The target is ribosomal protein S17 from Sordariomycetes.

Target sequence: MSSPVAKAARRVTHELHGVVVSAGLMDKTVKVRVGGQKWNKIVNKWFADPKHYLVHDPNSSLRTGDVVSIVPGWPTSQHKRHVVKRIIAPYGTPTAERPPVPTLGQRIADYEAKKAKKDERRAARRQEEENQRLEEKRLENEKKEAKRKAWEEAQQKRKPQTLASDVD

Starting nanobody, numbered sequentially along the chain: QWQLVESGGGLVQAGGSLRLSCTASGFTRPMDNMGWYRQTAGNEREWVALIFFDGEAYYADSVKGRFTISRDNAKNTVYLQMNSLKPEDTAVYYCTAEQYDDSGRYHFYWGQGTPVTVSS

A model of the two together, with the target as the first chain:
């Protein structure tokens, strides 16, 4: 069967459109107003009930007043479950003059790059810890060998005069 | 079962006006946000306008002052009044609508599109 996209009449997405109502108060986080409704049982009508989301803005691309598209993203905190997808309508500074909003592919690539660097640092730390362990063991063995040699030298000095008479 | 049905497109001379309409039907309640996108040949869809349930409206810079978005919540209908039309406004115009469903999931819907041609 052909996909819903082939029909062009219907498409269900998790994308939301909203307006940035505050930017710059928290690092890489903006607050976005999204439309919403609530049923009022007394008058049997739908009334406006706008929702506010804390939205991850990884390159600090957003400004207060921007109309933006947001999607569910990787949670960065308990309360921040959305990430900016694109700037629909920039307020003031044109989009071309701002840090770019990363694409999904760029976000995935950045995540994988950060993970690789973290794994590399972890491997380097494990290697340094192993090198320290090996050096401590080397030094310990040097001490044991030095003690053994010192003990043997002490016995040799006794052996020509003392050990021969003790064998006895 | 649900539909977004656009109307009002067509051929118009530069400097002229058109009014697009889009009615959302088959939904249990009014749409939250409604809006318009347009698409020219060989390009990605371009946002045009957005209107919230309470009537607050936003526009792309290229259409500010010439286009007006409005809505009638009782009819679940959004309108786009396009004045002072230019050949650059030639595109297929798509209605968009957004809604939370009964389970709290957010949905974004596209219409089929209505062609607008502005001749010089």
């Amino acid at each position: 069967m052909s996909s819903p996209v082939a029909k062009a009449a219907r498409r269900v997405t998790h994308e939301l459109h909203g307006v940035v109502v505050s930017a710059g108060l928290m690092d890489k986080t903006v607050k976005v107003r999204v439309g919403g409704q609530k049923w009022n049982k007394i008058v049997n009508k739908w009334f406006a009930d706008p929702k506010h989301y804390l939205v991850h803005d990884p390159n600090s691309s957003l400004r207060t007043g921007d109309v933006v598209s947001i999607v569910p993203g990787w949670p960065t905190s308990q309360h921040k479950r959305h990430v900016v997808k694109r700037i629909i309508a920039p307020y003031g500074t044109p989009t071309a003059e701002r840090p770019p909003v990363p694409t999904l592919g760029q976000r995935i690539a950045d995540y994988e790059a950060k993970k690789a660097k973290k794994d590399e640092r972890r491997a380097a730390r494990r290697q340094e810890e192993e090198n320290q362990r090996l050096e401590e063991k080397r030094l310990e063995n040097e001490k044991k060998e030095a003690k053994r040699k010192a003990w043997e030298e002490a016995q040799q000095k006794r052996k020509p005069q003392t050990l021969a008479s003790d064998v006895d | 079962q649900w539909q977004l049905v656009e109307s009002g497109g067509g051929l118009v001379q530069a400097g002229g006006s058109l009014r697009l309409s889009c009615t959302a039907s088959g939904f249990t309640r009014p749409m939250d946000n409604m809006g318009w996108y347009r698409q020219t040949a060989g390009n990605e869809r371009e946002w045009v306008a957005l209107i919230f349930f309470d009537g607050e409206a936003y526009y792309a810079d290229s259409v500010k002052g010439r286009f007006t978005i409005s809505r009638d919540n009782a009819k679940n209908t959004v309108y786009l009044q396009m004045n002072s039309l230019k050949p650059e406004d030639t595109a297929v115009y798509y209605c968009t609508a957004e809604q939370y469903d009964d389970s709290g999931r957010y949905h974004f819907y596209w219409g089929q599109g209505t062609p607008v041609t502005v001749s010089s």

All structures and binding outcomes here are computed predictions, not measurements.

## Variant 1

Problem: Is the nanobody predicted to bind less or more avidly with D32Q in CDR1 and D54Y in CDR2?

Solution: Less avidly. Binder D32 hydrogen-bonds to the backbone and side chain of target Q37, and binder D54 forms a salt bridge with target R33. Losing these short carboxylates may disturb both sites, but the variant has no reliable pose to show it. The starting design remains the parent sequence.

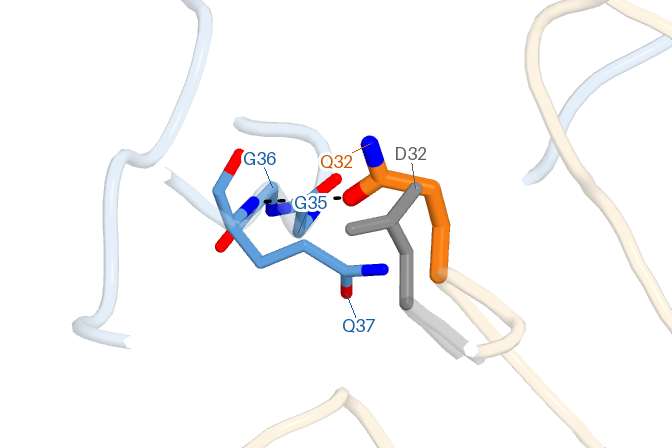
D32Q beside target G35, G36 and Q37, with the old side chain gray, the new one orange and target residues blue. Only one of the repeated predictions is pictured each time, with dashes for its possible hydrogen bonds; the text follows the consensus of the predictions, so the two can differ.

## Variant 2

Problem: The claim is that F53T with D54A, both in CDR2, improves predicted binding. Agree or disagree?

Solution: Disagree; modelled binding is worse, so the parent sequence stays. Binder F53 rests against target Q37, W46, F47 and A48. Threonine probably cannot cover this partly aromatic patch, and alanine cannot pair with target R33, though the new contacts are uncertain.

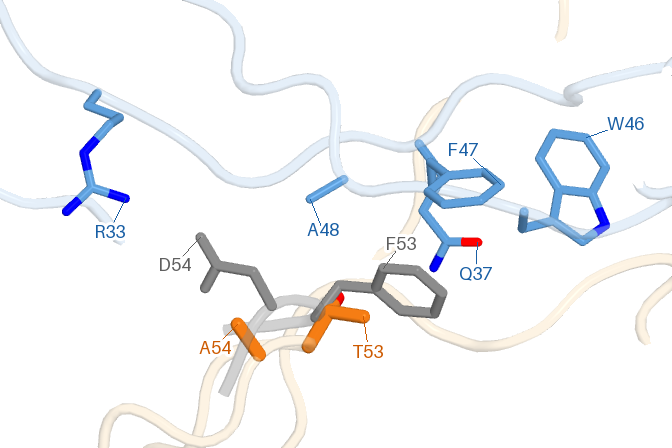
F53T and D54A near target R33, W46 and F47.

## Variant 3

Problem: With Y58F in CDR2 and F108L in CDR3, is the nanobody expected to keep, gain or lose binding?

Solution: It is expected to gain greatly. Without its hydroxyl, binder residue 58 still touches target V19 and V67. Binder L108 retains the contact with target H17, adds E15, and forms a backbone-to-backbone hydrogen bond with T13. The smaller leucine may let the main chain settle closer, although neither replacement is tested alone. The gain comes despite binder D54 losing its salt bridge. Both replacements enter the parent sequence.

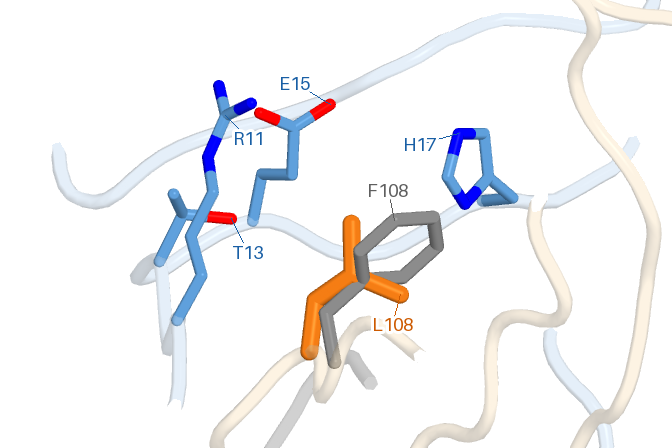
F108L near target T13, E15 and H17.

## Variant 4

Problem: Would R29H in CDR1 with E98Y in CDR3 likely compromise the binder's hold?

Solution: Yes, severely in the prediction, and neither is kept. Binder R29 lies against target W46, while binder E98 hydrogen-bonds to the backbone and side chain of target H17. A bulky tyrosine probably cannot reproduce those bonds, though no dependable pose emerges.

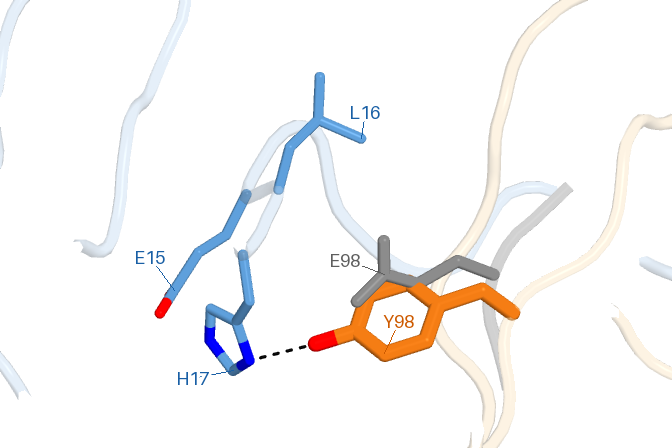
E98Y beside target E15, L16 and H17.

## Variant 5

Problem: Would D54Y with L108W be a step backward?

Solution: Yes, predicted binding worsens sharply, and the parent sequence stands. Binder Y54 gains a hydrogen bond to target R33. However, the pose shifts, the backbone of binder W108 pairs with target R11 instead of T13, and binder E98 loses its bond to the target H17 backbone. The large indole may push CDR3 out of register.

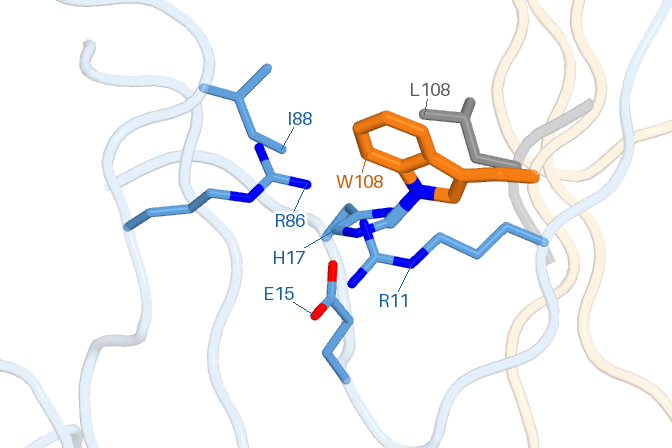
L108W near target R11, E15 and H17, with the old binder laid onto the new pose.

## Variant 6

Problem: Is binding predicted to be less or more avid with N33H in CDR1 and E56G in CDR2?

Solution: Much less avid, so both are dropped. Binder residue 33 switches its hydrogen bond from the backbone of target H17 to that of G35. Glycine removes the salt bridge from binder E56 to target R33. Binder D54 picks up that arginine, apparently without making up for the changes.

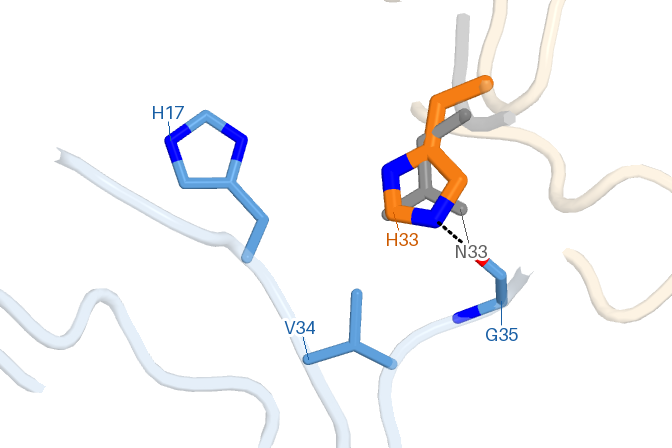
N33H near target H17, V34 and G35.

## Variant 7

Problem: The claim is that Y100I with Y109R, both in CDR3, makes a better predicted binder. Agree or disagree?

Solution: Agree; modelled binding improves. Binder I100 trades target V34 for L16 while keeping K51, plausibly a good fit for a branched hydrophobic side chain. Binder R109 touches target V12, as the tyrosine does. Binder Y106 also reaches target V71, and binder D32 regains its bond to the target Q37 backbone. The replacements share the credit, and both join the parent sequence.

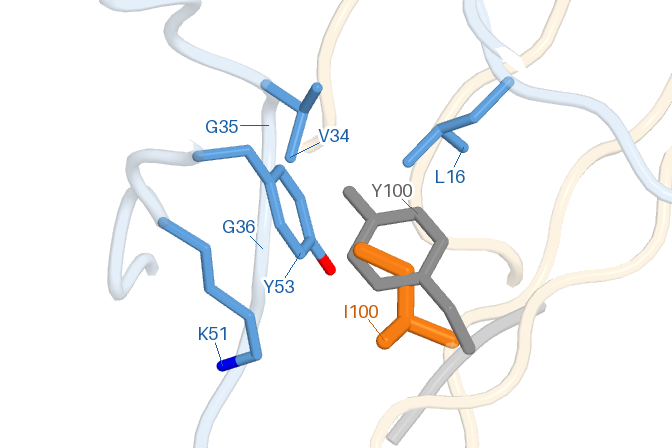
Y100I among target L16, V34 and K51.

## Variant 8

Problem: Is the variant with F58R and E98D expected to keep, gain or lose binding?

Solution: It is expected to lose heavily and is set aside. The pose shifts, binder R58 gives up target V19, and binder D98 only grazes target H17. Aspartate keeps the charge but is one carbon shorter, suggesting that reach matters. Arginine probably also suits the valine patch poorly.

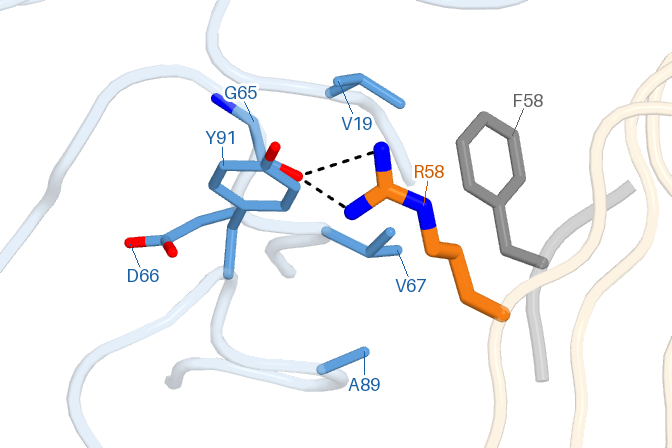
F58R near target V19 and V67.

## Variant 9

Problem: Would L108K with R109Y likely loosen the binder's hold?

Solution: Yes, the predicted hold is far weaker, and the parent sequence is retained. The variant cannot be placed with confidence. Since Y109 is tolerated in variant 3, suspicion falls on the lysine, whose charge may be unwelcome where binder L108 meets target E15 and H17, near an arginine-rich stretch.

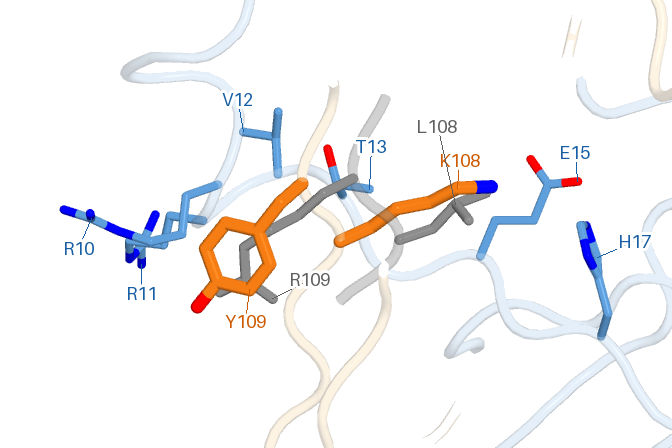
L108K and R109Y along target R11, V12, T13 and H17.

## Variant 10

Problem: Would E98F with G104I, both in CDR3, set this binder back?

Solution: Yes, computed binding falls steeply, and neither is carried forward. Binder F98 touches target L16, H17 and V34, but its ring cannot make the glutamate's hydrogen bonds. Packing seems a poor substitute for them. Binder I104 merely brushes target H14, and losing glycine may also restrict the loop.

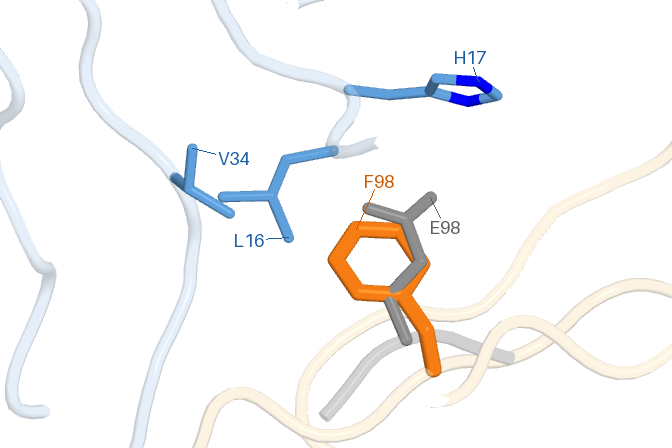
E98F beside target L16, H17 and V34.

## Variant 11

Problem: Do S103D and H107N in CDR3 make predicted binding less or more avid?

Solution: Less avid, leaving the parent sequence unchanged. Binder residue 103 has no stable target contact either way. Binder N107 exchanges the histidine's packing against target V12 for a hydrogen bond to H14, and binder W2 loses V12 too. Uncovering that valine may cost more than the new bond returns.

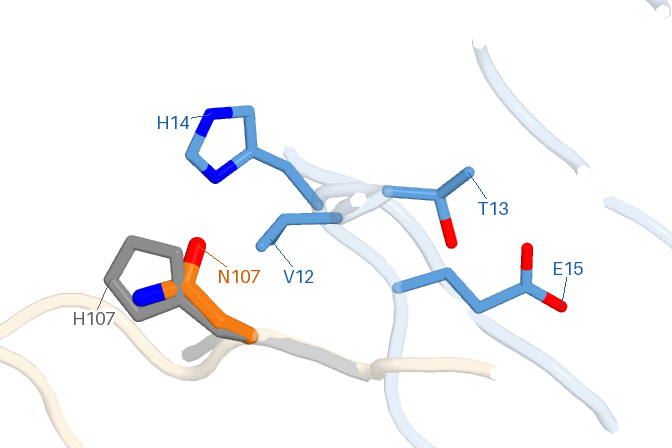
H107N near target V12 and H14.

## Variant 12

Problem: The claim is that F53L with I100Y strengthens predicted binding. Agree or disagree?

Solution: Disagree; it is modelled as far worse and is discarded. Binder L53 loses target W46, F47 and A48, the pose shifts, and binder D32 loses both bonds to target Q37. Y100 only restores an earlier residue, so the missing ring at 53 is the likelier main cause.

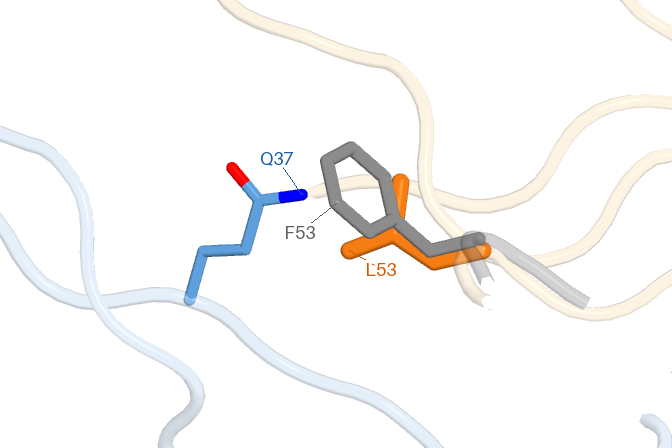
F53L beside target Q37, with the old binder laid onto the new pose.

## Variant 13

Problem: Should we expect L50G with F53W, both in CDR2, to keep, gain or lose binding?

Solution: Expect a large loss, so neither is adopted. Glycine removes the side chain that binder L50 sets against target H17, and tryptophan may be too large for the site of binder F53. Without a trustworthy pose, the contacts cannot separate these explanations.

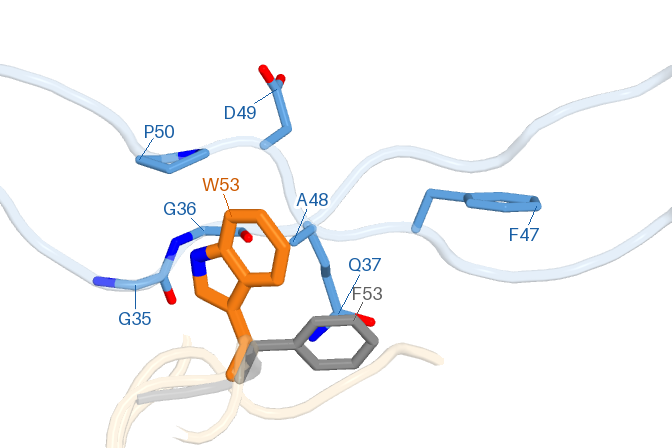
F53W near target Q37, F47 and A48, with the variant laid onto the earlier pose.

## Variant 14

Problem: Would L108Y with R109Y likely compromise the grip on the target?

Solution: Yes, the modelled grip weakens greatly, and the parent sequence stays. The backbone of binder Y108 bonds to target R11 instead of T13, and binder residue 109 moves from target V12 to R10. This slip echoes variant 5, suggesting that large rings at 108 disturb the register.

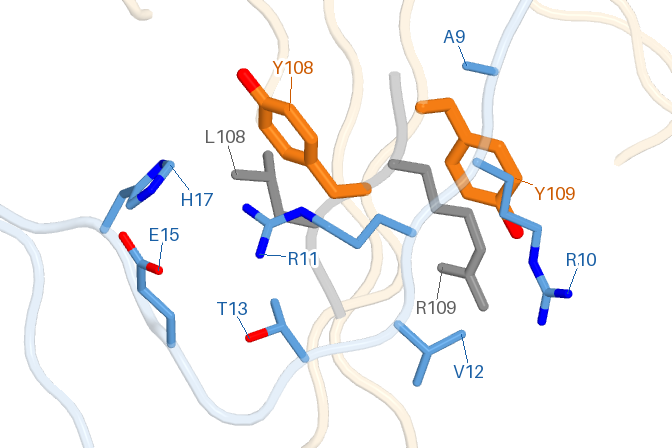
L108Y and R109Y along target R10, R11, V12 and T13.

## Variant 15

Problem: Would F53L with the CDR3 replacement Y106H be a step backward?

Solution: Yes, a large one for predicted binding, and both are dropped. Binder Y106 nestles among target H14, E15, L16, V71, P72 and H82, hydrogen-bonding to the last. Histidine may underfill this site, but the pose is uncertain and F53L is already suspect.

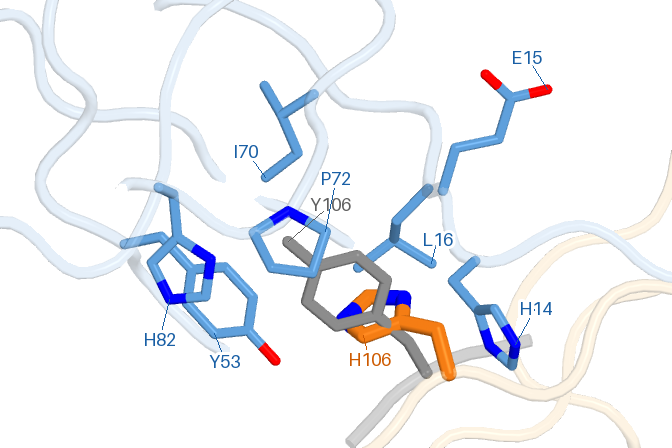
Y106H near target L16, P72 and H82, with the variant laid onto the earlier pose.

## What the target favors

The best design is variant 7, carrying Y58F, Y100I, F108L and Y109R. It has a confidently modelled interface and is predicted to bind far better than the start.

Final sequence: QWQLVESGGGLVQAGGSLRLSCTASGFTRPMDNMGWYRQTAGNEREWVALIFFDGEAFYADSVKGRFTISRDNAKNTVYLQMNSLKPEDTAVYYCTAEQIDDSGRYHLRWGQGTPVTVSS

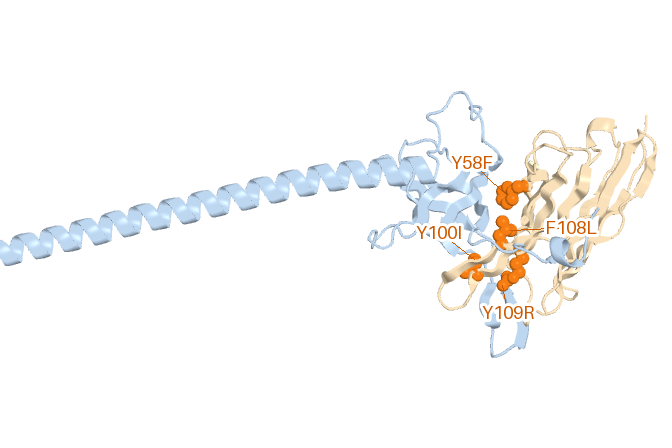
The final complex, with the target pale blue, the binder pale orange and side chains that differ from the start as orange spheres.

The predictions favor a CDR3 with glutamate at 98 to hydrogen-bond to target H17, leucine at 108 with its backbone paired to target T13, and I100 and Y106 against target L16. Binder H107 and R109 cover target V12. Elsewhere they favor phenylalanine at 53 against target W46 and F47, phenylalanine at 58 against target V19 and V67, and carboxylates at 32 and 56 facing target Q37 and R33, respectively.

They disfavor large rings or lysine at binder position 108, shorter or aromatic residues at 98, arginine at 58, and smaller or larger substitutes for F53. Because every variant pairs two replacements, these single-position preferences remain inferences.